# Side-chain changes in a nanobody against a HIT domain-containing protein

The site on this HIT domain-containing protein posed a problem of packing against polar chemistry. Its strand and helical surfaces were rich in glutamate, lysine and threonine, which are costly to shield from water without a close fit or a hydrogen-bond partner.

Target sequence: MDNSKKIYETENFIVEAHGKPFITRTEGGHIRIRIKDLSITDRTKIEPKVAIELARLTMIVGKAFEIAMNNRGIEVVKINYQDMGNWAYKKNELPYLHIHVFGRAKNSLKQPFPESVYLPDRKTGFYDNFESLNDEDITEIQKQIGIVEREDKYNVENWHL

Starting nanobody sequence: QVQLVETGGGLVQPGGSLRLSCTASGFTIKDYAMNWVRQAPGKGLEWLSSIFYSGRITTYADSVKGRFTISRDNAKNTLYLQMNSLQPDDTAVYFCARSKYEVPGGELAYWGQGTQVTVSS

Predicted structure:
């Protein structure tokens, strides 16, 4: 069972709290933005309008995530964005377009900042006991998305959406 | 068929109060964040307030914070807006609106026909 919890949704994408995070919530947390059409394997396969939708979405989510986690007492100082898909090859599966959005908190022990996110194989046990974003985190993120998306910069007319 | 019907508008003097209602049919509001939006004469749409599922989380535009209160009664499938300390600048058609998806935010895809609120001496 995928324990991911939906945070936000657009025409072509779902934003969710990652159910098996690479960064535990107390070190910044892990959001996944995934495309709804799972036949699309990477960002080079999307139509221009979908690319514009994704660009706007990642900017809104990244800003909202940083603000929300700081409001929750977790000192996130940077957001990282990574679309990978490498691990589908371990499972003999087709990759699909998804973007990992990582909060990077100061003073992190397992995922030290400013080092790159450390991504060992799951079989190492490195991610054992990592916590997903909880319901209070998600509610605050949703609140901040609502605030950020209403800024003039993100008016959909300015993005031709 | 999703429908939203606003009631409770009218003429009120500056400083007065009104309570708007929005009755939903064709869906149950408990599964959605619900919104109030207004359009003043000759102006664009202005989002006013959102309320999450149970009603415990609410958000407001700065222009109405402290004067307007959004609430919901999920059992009656009804959304409310209590408007206090009304001023002439609050004159507008008021709409309730539902998000496109069951998550808060994003496109407001379903709208009522609106109810007129007029604030004048």

Numbering is sequential along each chain and follows no antibody scheme. Every structure and effect reported here was computed by prediction rather than measured. Each mutant was made from and compared with the reference, the best design up to that point, initially the starting nanobody.

## 1. I57F and G105V

Binder I57, in CDR2, rested against target T139, while G105, in CDR3, grazed target Y8 and E149. Once both changes were made, the predicted interaction was severely undermined, and they were dropped. No reliable pose emerged, possibly because the larger side chains crowded the interface.

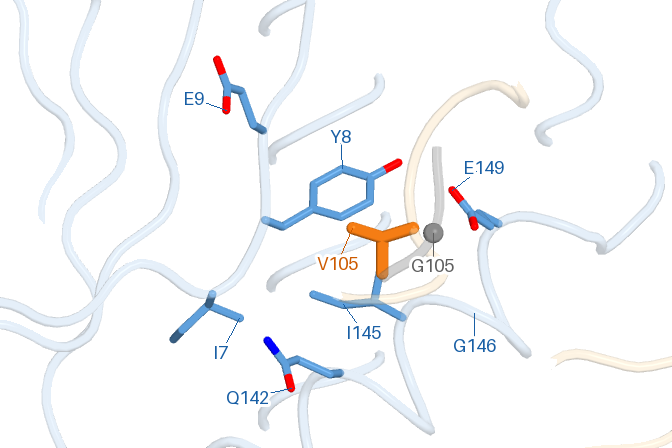
G105V laid onto the reference pose, with the old residue gray, the new side chain orange, and target I7, Y8, E9, Q142, I145, G146 and E149 blue. Here and below, any dashes link polar atoms that lie close in one sampled model; some don't hold up in repeat predictions, and the text doesn't count them.

## 2. R56D and I57V

In CDR2, R56 had no stable target contact, and I57 met target T139. This mutant, set against the reference, was a far weaker predicted binder and was discarded. Its placement was uncertain, and the original contacts did not explain so large a loss.

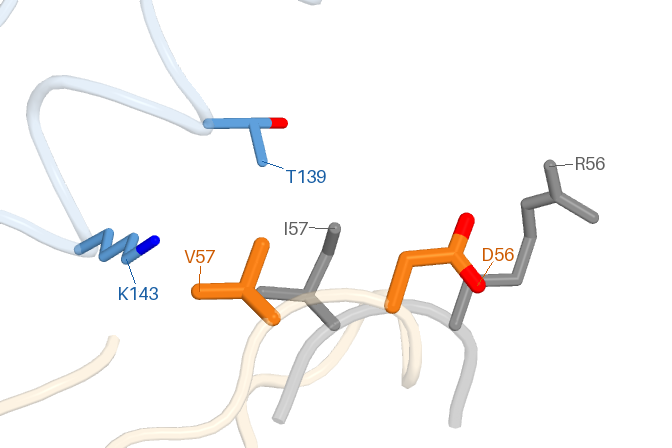
R56D and I57V with target T139 and K143.

## 3. V103H and G105N

In CDR3, V103 lay against target strand residues K6, I7 and Y8, and G105 brushed Y8 and E149. Predicted binding went down sharply, so the reference stood. No dependable pose remained. Bulkier polar groups may have fitted the strand poorly, or the loop may have needed glycine's flexibility.

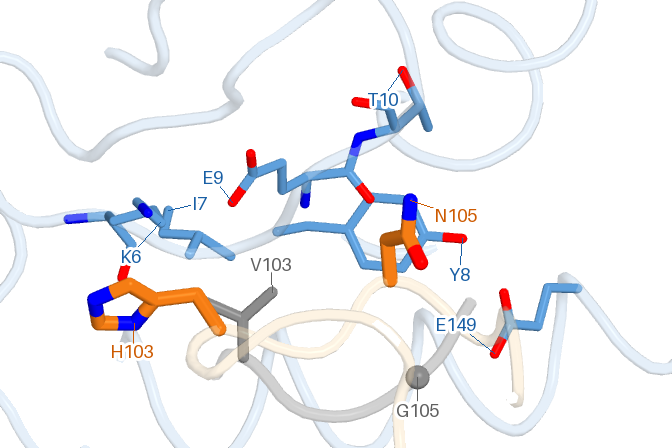
V103H and G105N on the reference pose, with target K6 to T10 and E149.

## 4. Y101E and G106R

Binder Y101, in CDR3, packed against target E9 and T10 and hydrogen-bonded to K36. The binder's G106 backbone hydrogen-bonded to target E149. After these changes, the binder showed a large loss in predicted affinity, and neither was kept. The pose was unresolved, but glutamate near target E9 could have been repelled, and arginine could have distorted the backbone.

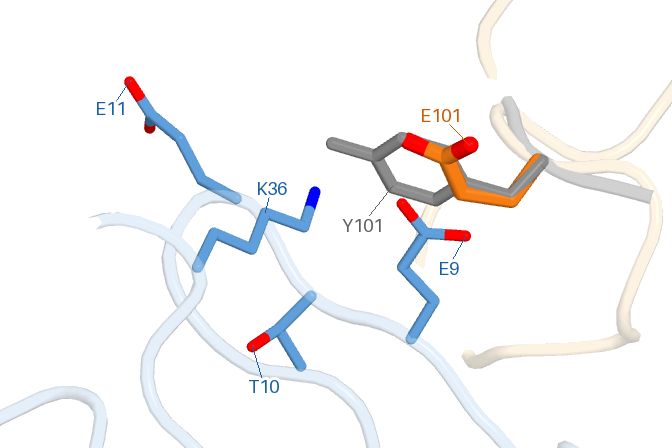
Y101E on the reference pose, with target E9, T10, E11 and K36.

## 5. Y101F and V103P

Binder Y101 and V103 together covered the target strand from K6 to T10. The mutant was a steep predicted regression and was set aside, with no convincing pose. Phenylalanine lacks tyrosine's hydroxyl and proline constrains the backbone, so either could have been responsible.

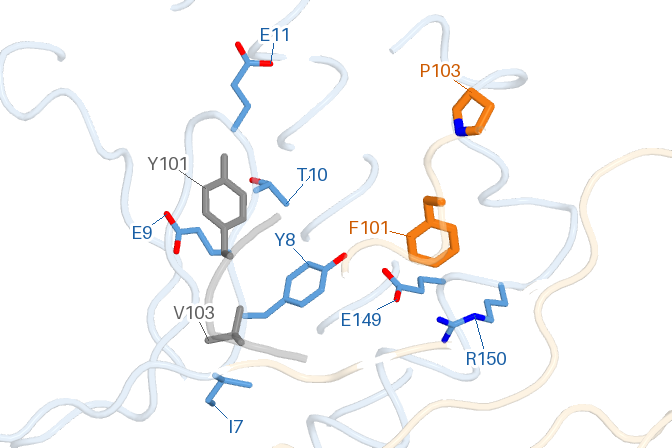
Y101F and V103P on the reference pose, with target I7 to E11, E149 and R150.

## 6. Y101E and G105V

Binder Y101 engaged target E9, T10 and K36, while G105 lightly touched Y8 and E149. The pair greatly weakened the modelled interaction and was dropped. New contacts could not be assigned. Exchanging a ring for a negative charge and stiffening the loop were both plausible causes.

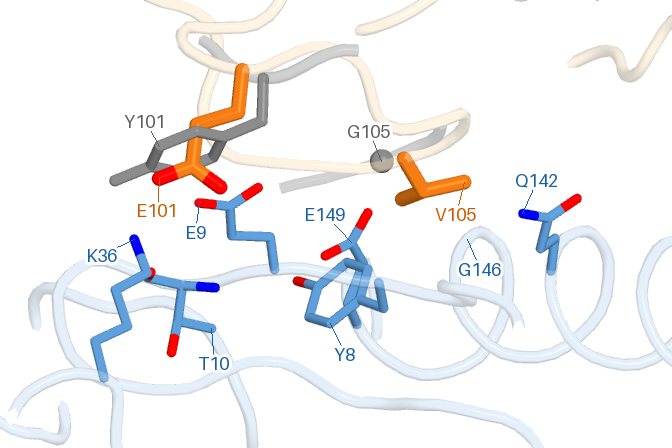
Y101E and G105V on the reference pose, with target Y8 to T10, K36, Q142, G146 and E149.

## 7. N35E and S50Q

N35 in CDR1 and S50 in CDR2 each just reached target R150. Once both were replaced, the predicted interaction was badly undermined, and the reference stayed. No credible pose appeared. Although glutamate can pair with arginine, the longer side chains may have lacked room.

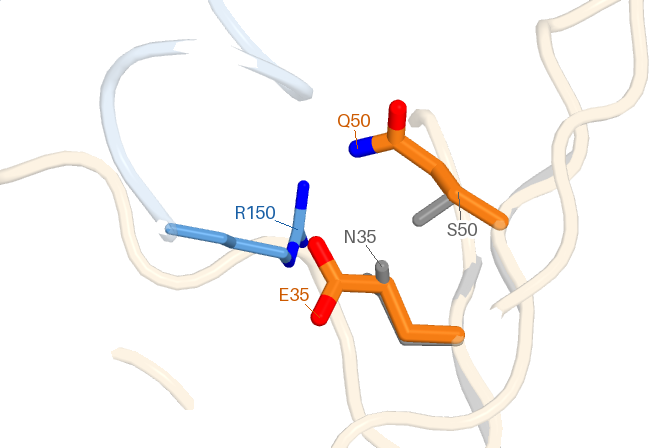
N35E and S50Q on the reference pose, with target R150.

## 8. Y101E and P104A

Binder Y101 contacted target E9, T10 and K36, and P104 leaned on Q142 of the target helix. Set against the reference, this mutant was a much weaker predicted binder and was not retained. It had no settled pose, perhaps because CDR3 lost packing on the strand, the helix or both.

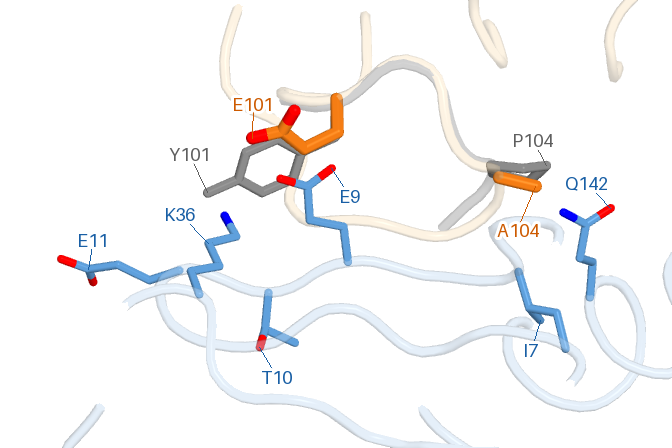
Y101E and P104A on the reference pose, with target I7, E9 to E11, K36 and Q142.

## 9. N35S and P104N

Binder N35 skimmed target R150, and P104 sat against target Q142. Predicted binding fell steeply, and both changes were discarded. The binder could not be placed reliably. Proline's ring may have shaped CDR3, although its role could not be separated from that of N35.

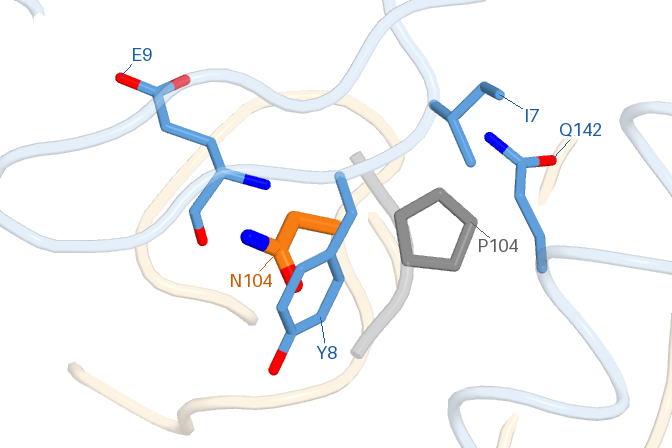
P104N on the reference pose, with target I7, Y8, E9 and Q142.

## 10. T59Y and G105K

T59, in CDR2, packed against target K143, while binder G105 bordered target Y8 and E149. After the changes, the binder showed a heavy loss in computed affinity, leaving the reference in place. No trustworthy pose resulted, possibly because one or both positions could not accommodate a large residue.

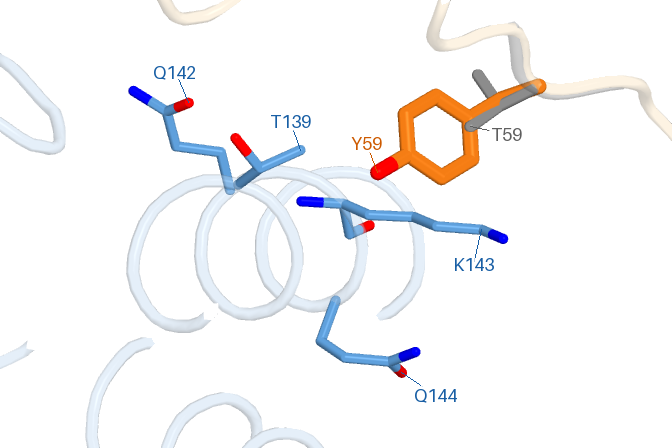
T59Y on the reference pose, with target T139, Q142, K143 and Q144.

## 11. Y101N and G105L

Binder Y101 met target E9, T10 and K36, and G105 made glancing contact with Y8 and E149. This mutant was a large predicted regression, had no clear pose and was dropped. Asparagine is neutral, so lost aromatic packing or crowding by leucine seemed likelier than charge repulsion.

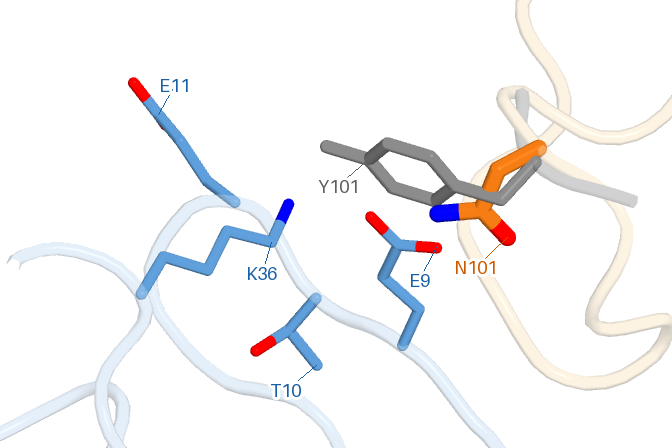
Y101N on the reference pose, with target E9, T10, E11 and K36.

## 12. I57T and V103N

Binder I57 touched target T139, and V103 covered target K6, I7 and Y8. The changes strongly weakened the predicted interaction and were not kept. The pose was uncertain. Both made a nonpolar side chain polar, which probably raised the cost of burial.

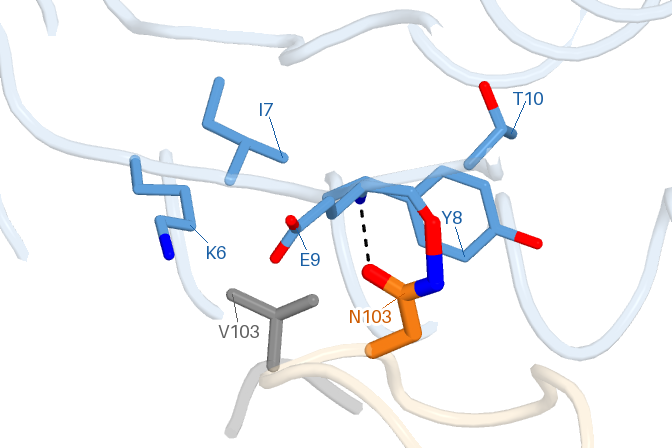
V103N with target K6 to T10.

## 13. I29F and I57V

I29, in CDR1, had no persistent target contact, while binder I57 rested on target T139. Once these changes were made, the predicted interaction was greatly strengthened, and the mutant became the reference.

V57 packed against target K143 as well as T139, whereas F29 still made no stable contact. Valine may have seated CDR2 better on the helix, and phenylalanine may have supported CDR1 from within the fold. Because I57V also appeared in the much weaker mutant 2, it did not guarantee a gain, and neither change could be credited alone.

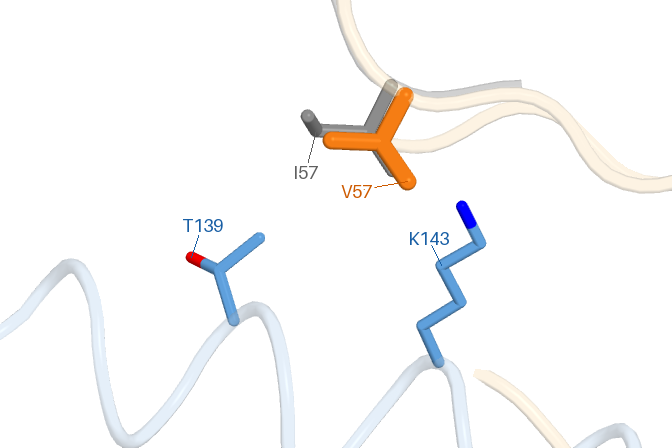
I57V with target T139 and K143.

## 14. Y53K and R56D

In CDR2 of the new reference, Y53 grazed target Q142, and R56 had no lasting target contact. Set against that reference, the mutant was a stronger predicted binder and replaced it.

Neither K53 nor D56 held a stable target contact, so contacts did not explain the gain. D56 and V57, unfavorable as a pair in mutant 2, were tolerated alongside F29 and K53, suggesting that their effect depended on the surrounding sequence.

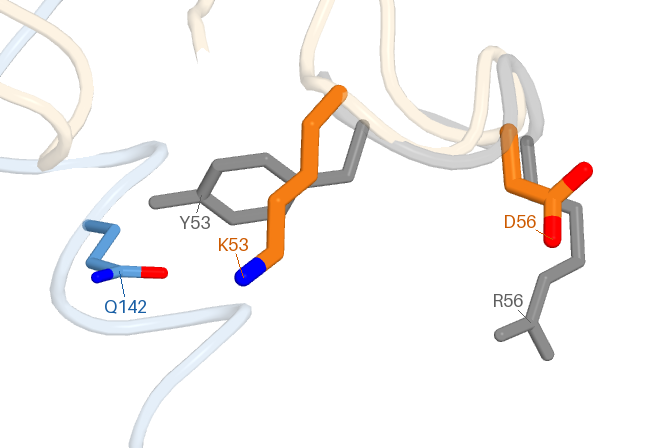
Y53K and R56D with target Q142.

## 15. Y101E and V103F

In this reference, binder Y101 packed against target E9 and T10, and V103 against target K6 through E9. After both changes, the binder showed a large loss in predicted affinity, and neither was adopted. No reliable pose was obtained. Glutamate may have been repelled by target E9, or phenylalanine may have been too bulky for the strand.

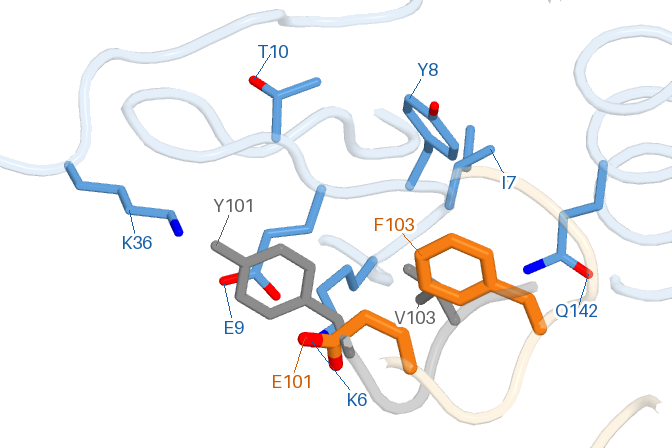
Y101E and V103F with target K6 to T10, K36 and Q142.

## Final design and site preferences

Mutant 14 was the best overall. It carried I29F, Y53K, R56D and I57V, had a confidently modelled interface, and was predicted to bind far better than the starting nanobody.

Final sequence: QVQLVETGGGLVQPGGSLRLSCTASGFTFKDYAMNWVRQAPGKGLEWLSSIFKSGDVTTYADSVKGRFTISRDNAKNTLYLQMNSLQPDDTAVYFCARSKYEVPGGELAYWGQGTQVTVSS

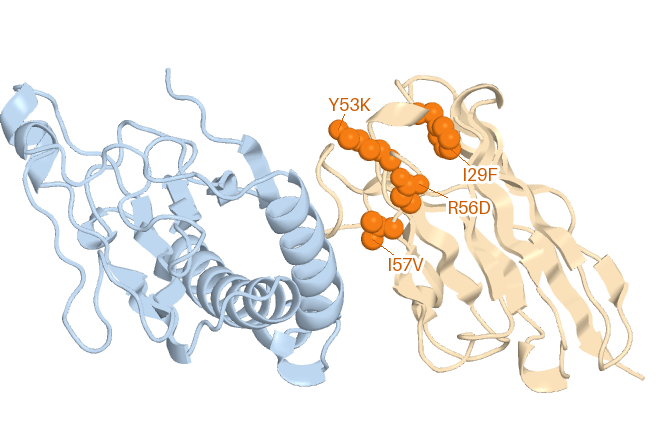
The final complex, with the target pale blue, the binder pale orange, and side chains differing from the start as orange spheres.

The predictions favored a CDR3 spanning the target's strand and helix: aromatic Y101 on target E9 and T10, compact nonpolar V103 on K6 through E9, the P104 ring on Q142, and the G106 backbone hydrogen-bonded to E149. Along the helix, the binder's aromatic W47 and F52 packed against target R150 and against T139 and Q142, respectively, though neither was varied. The binder's small T59 met target K143.

F29, K53, D56 and V57 were favored in combination, although none was a principal contact in the final model. The predictions disfavored every mutant that replaced Y101, V103 or P104, gave G105 or G106 a side chain, or enlarged N35, S50 or T59. Since changes always came in pairs, these cautions apply most firmly to the combinations tried.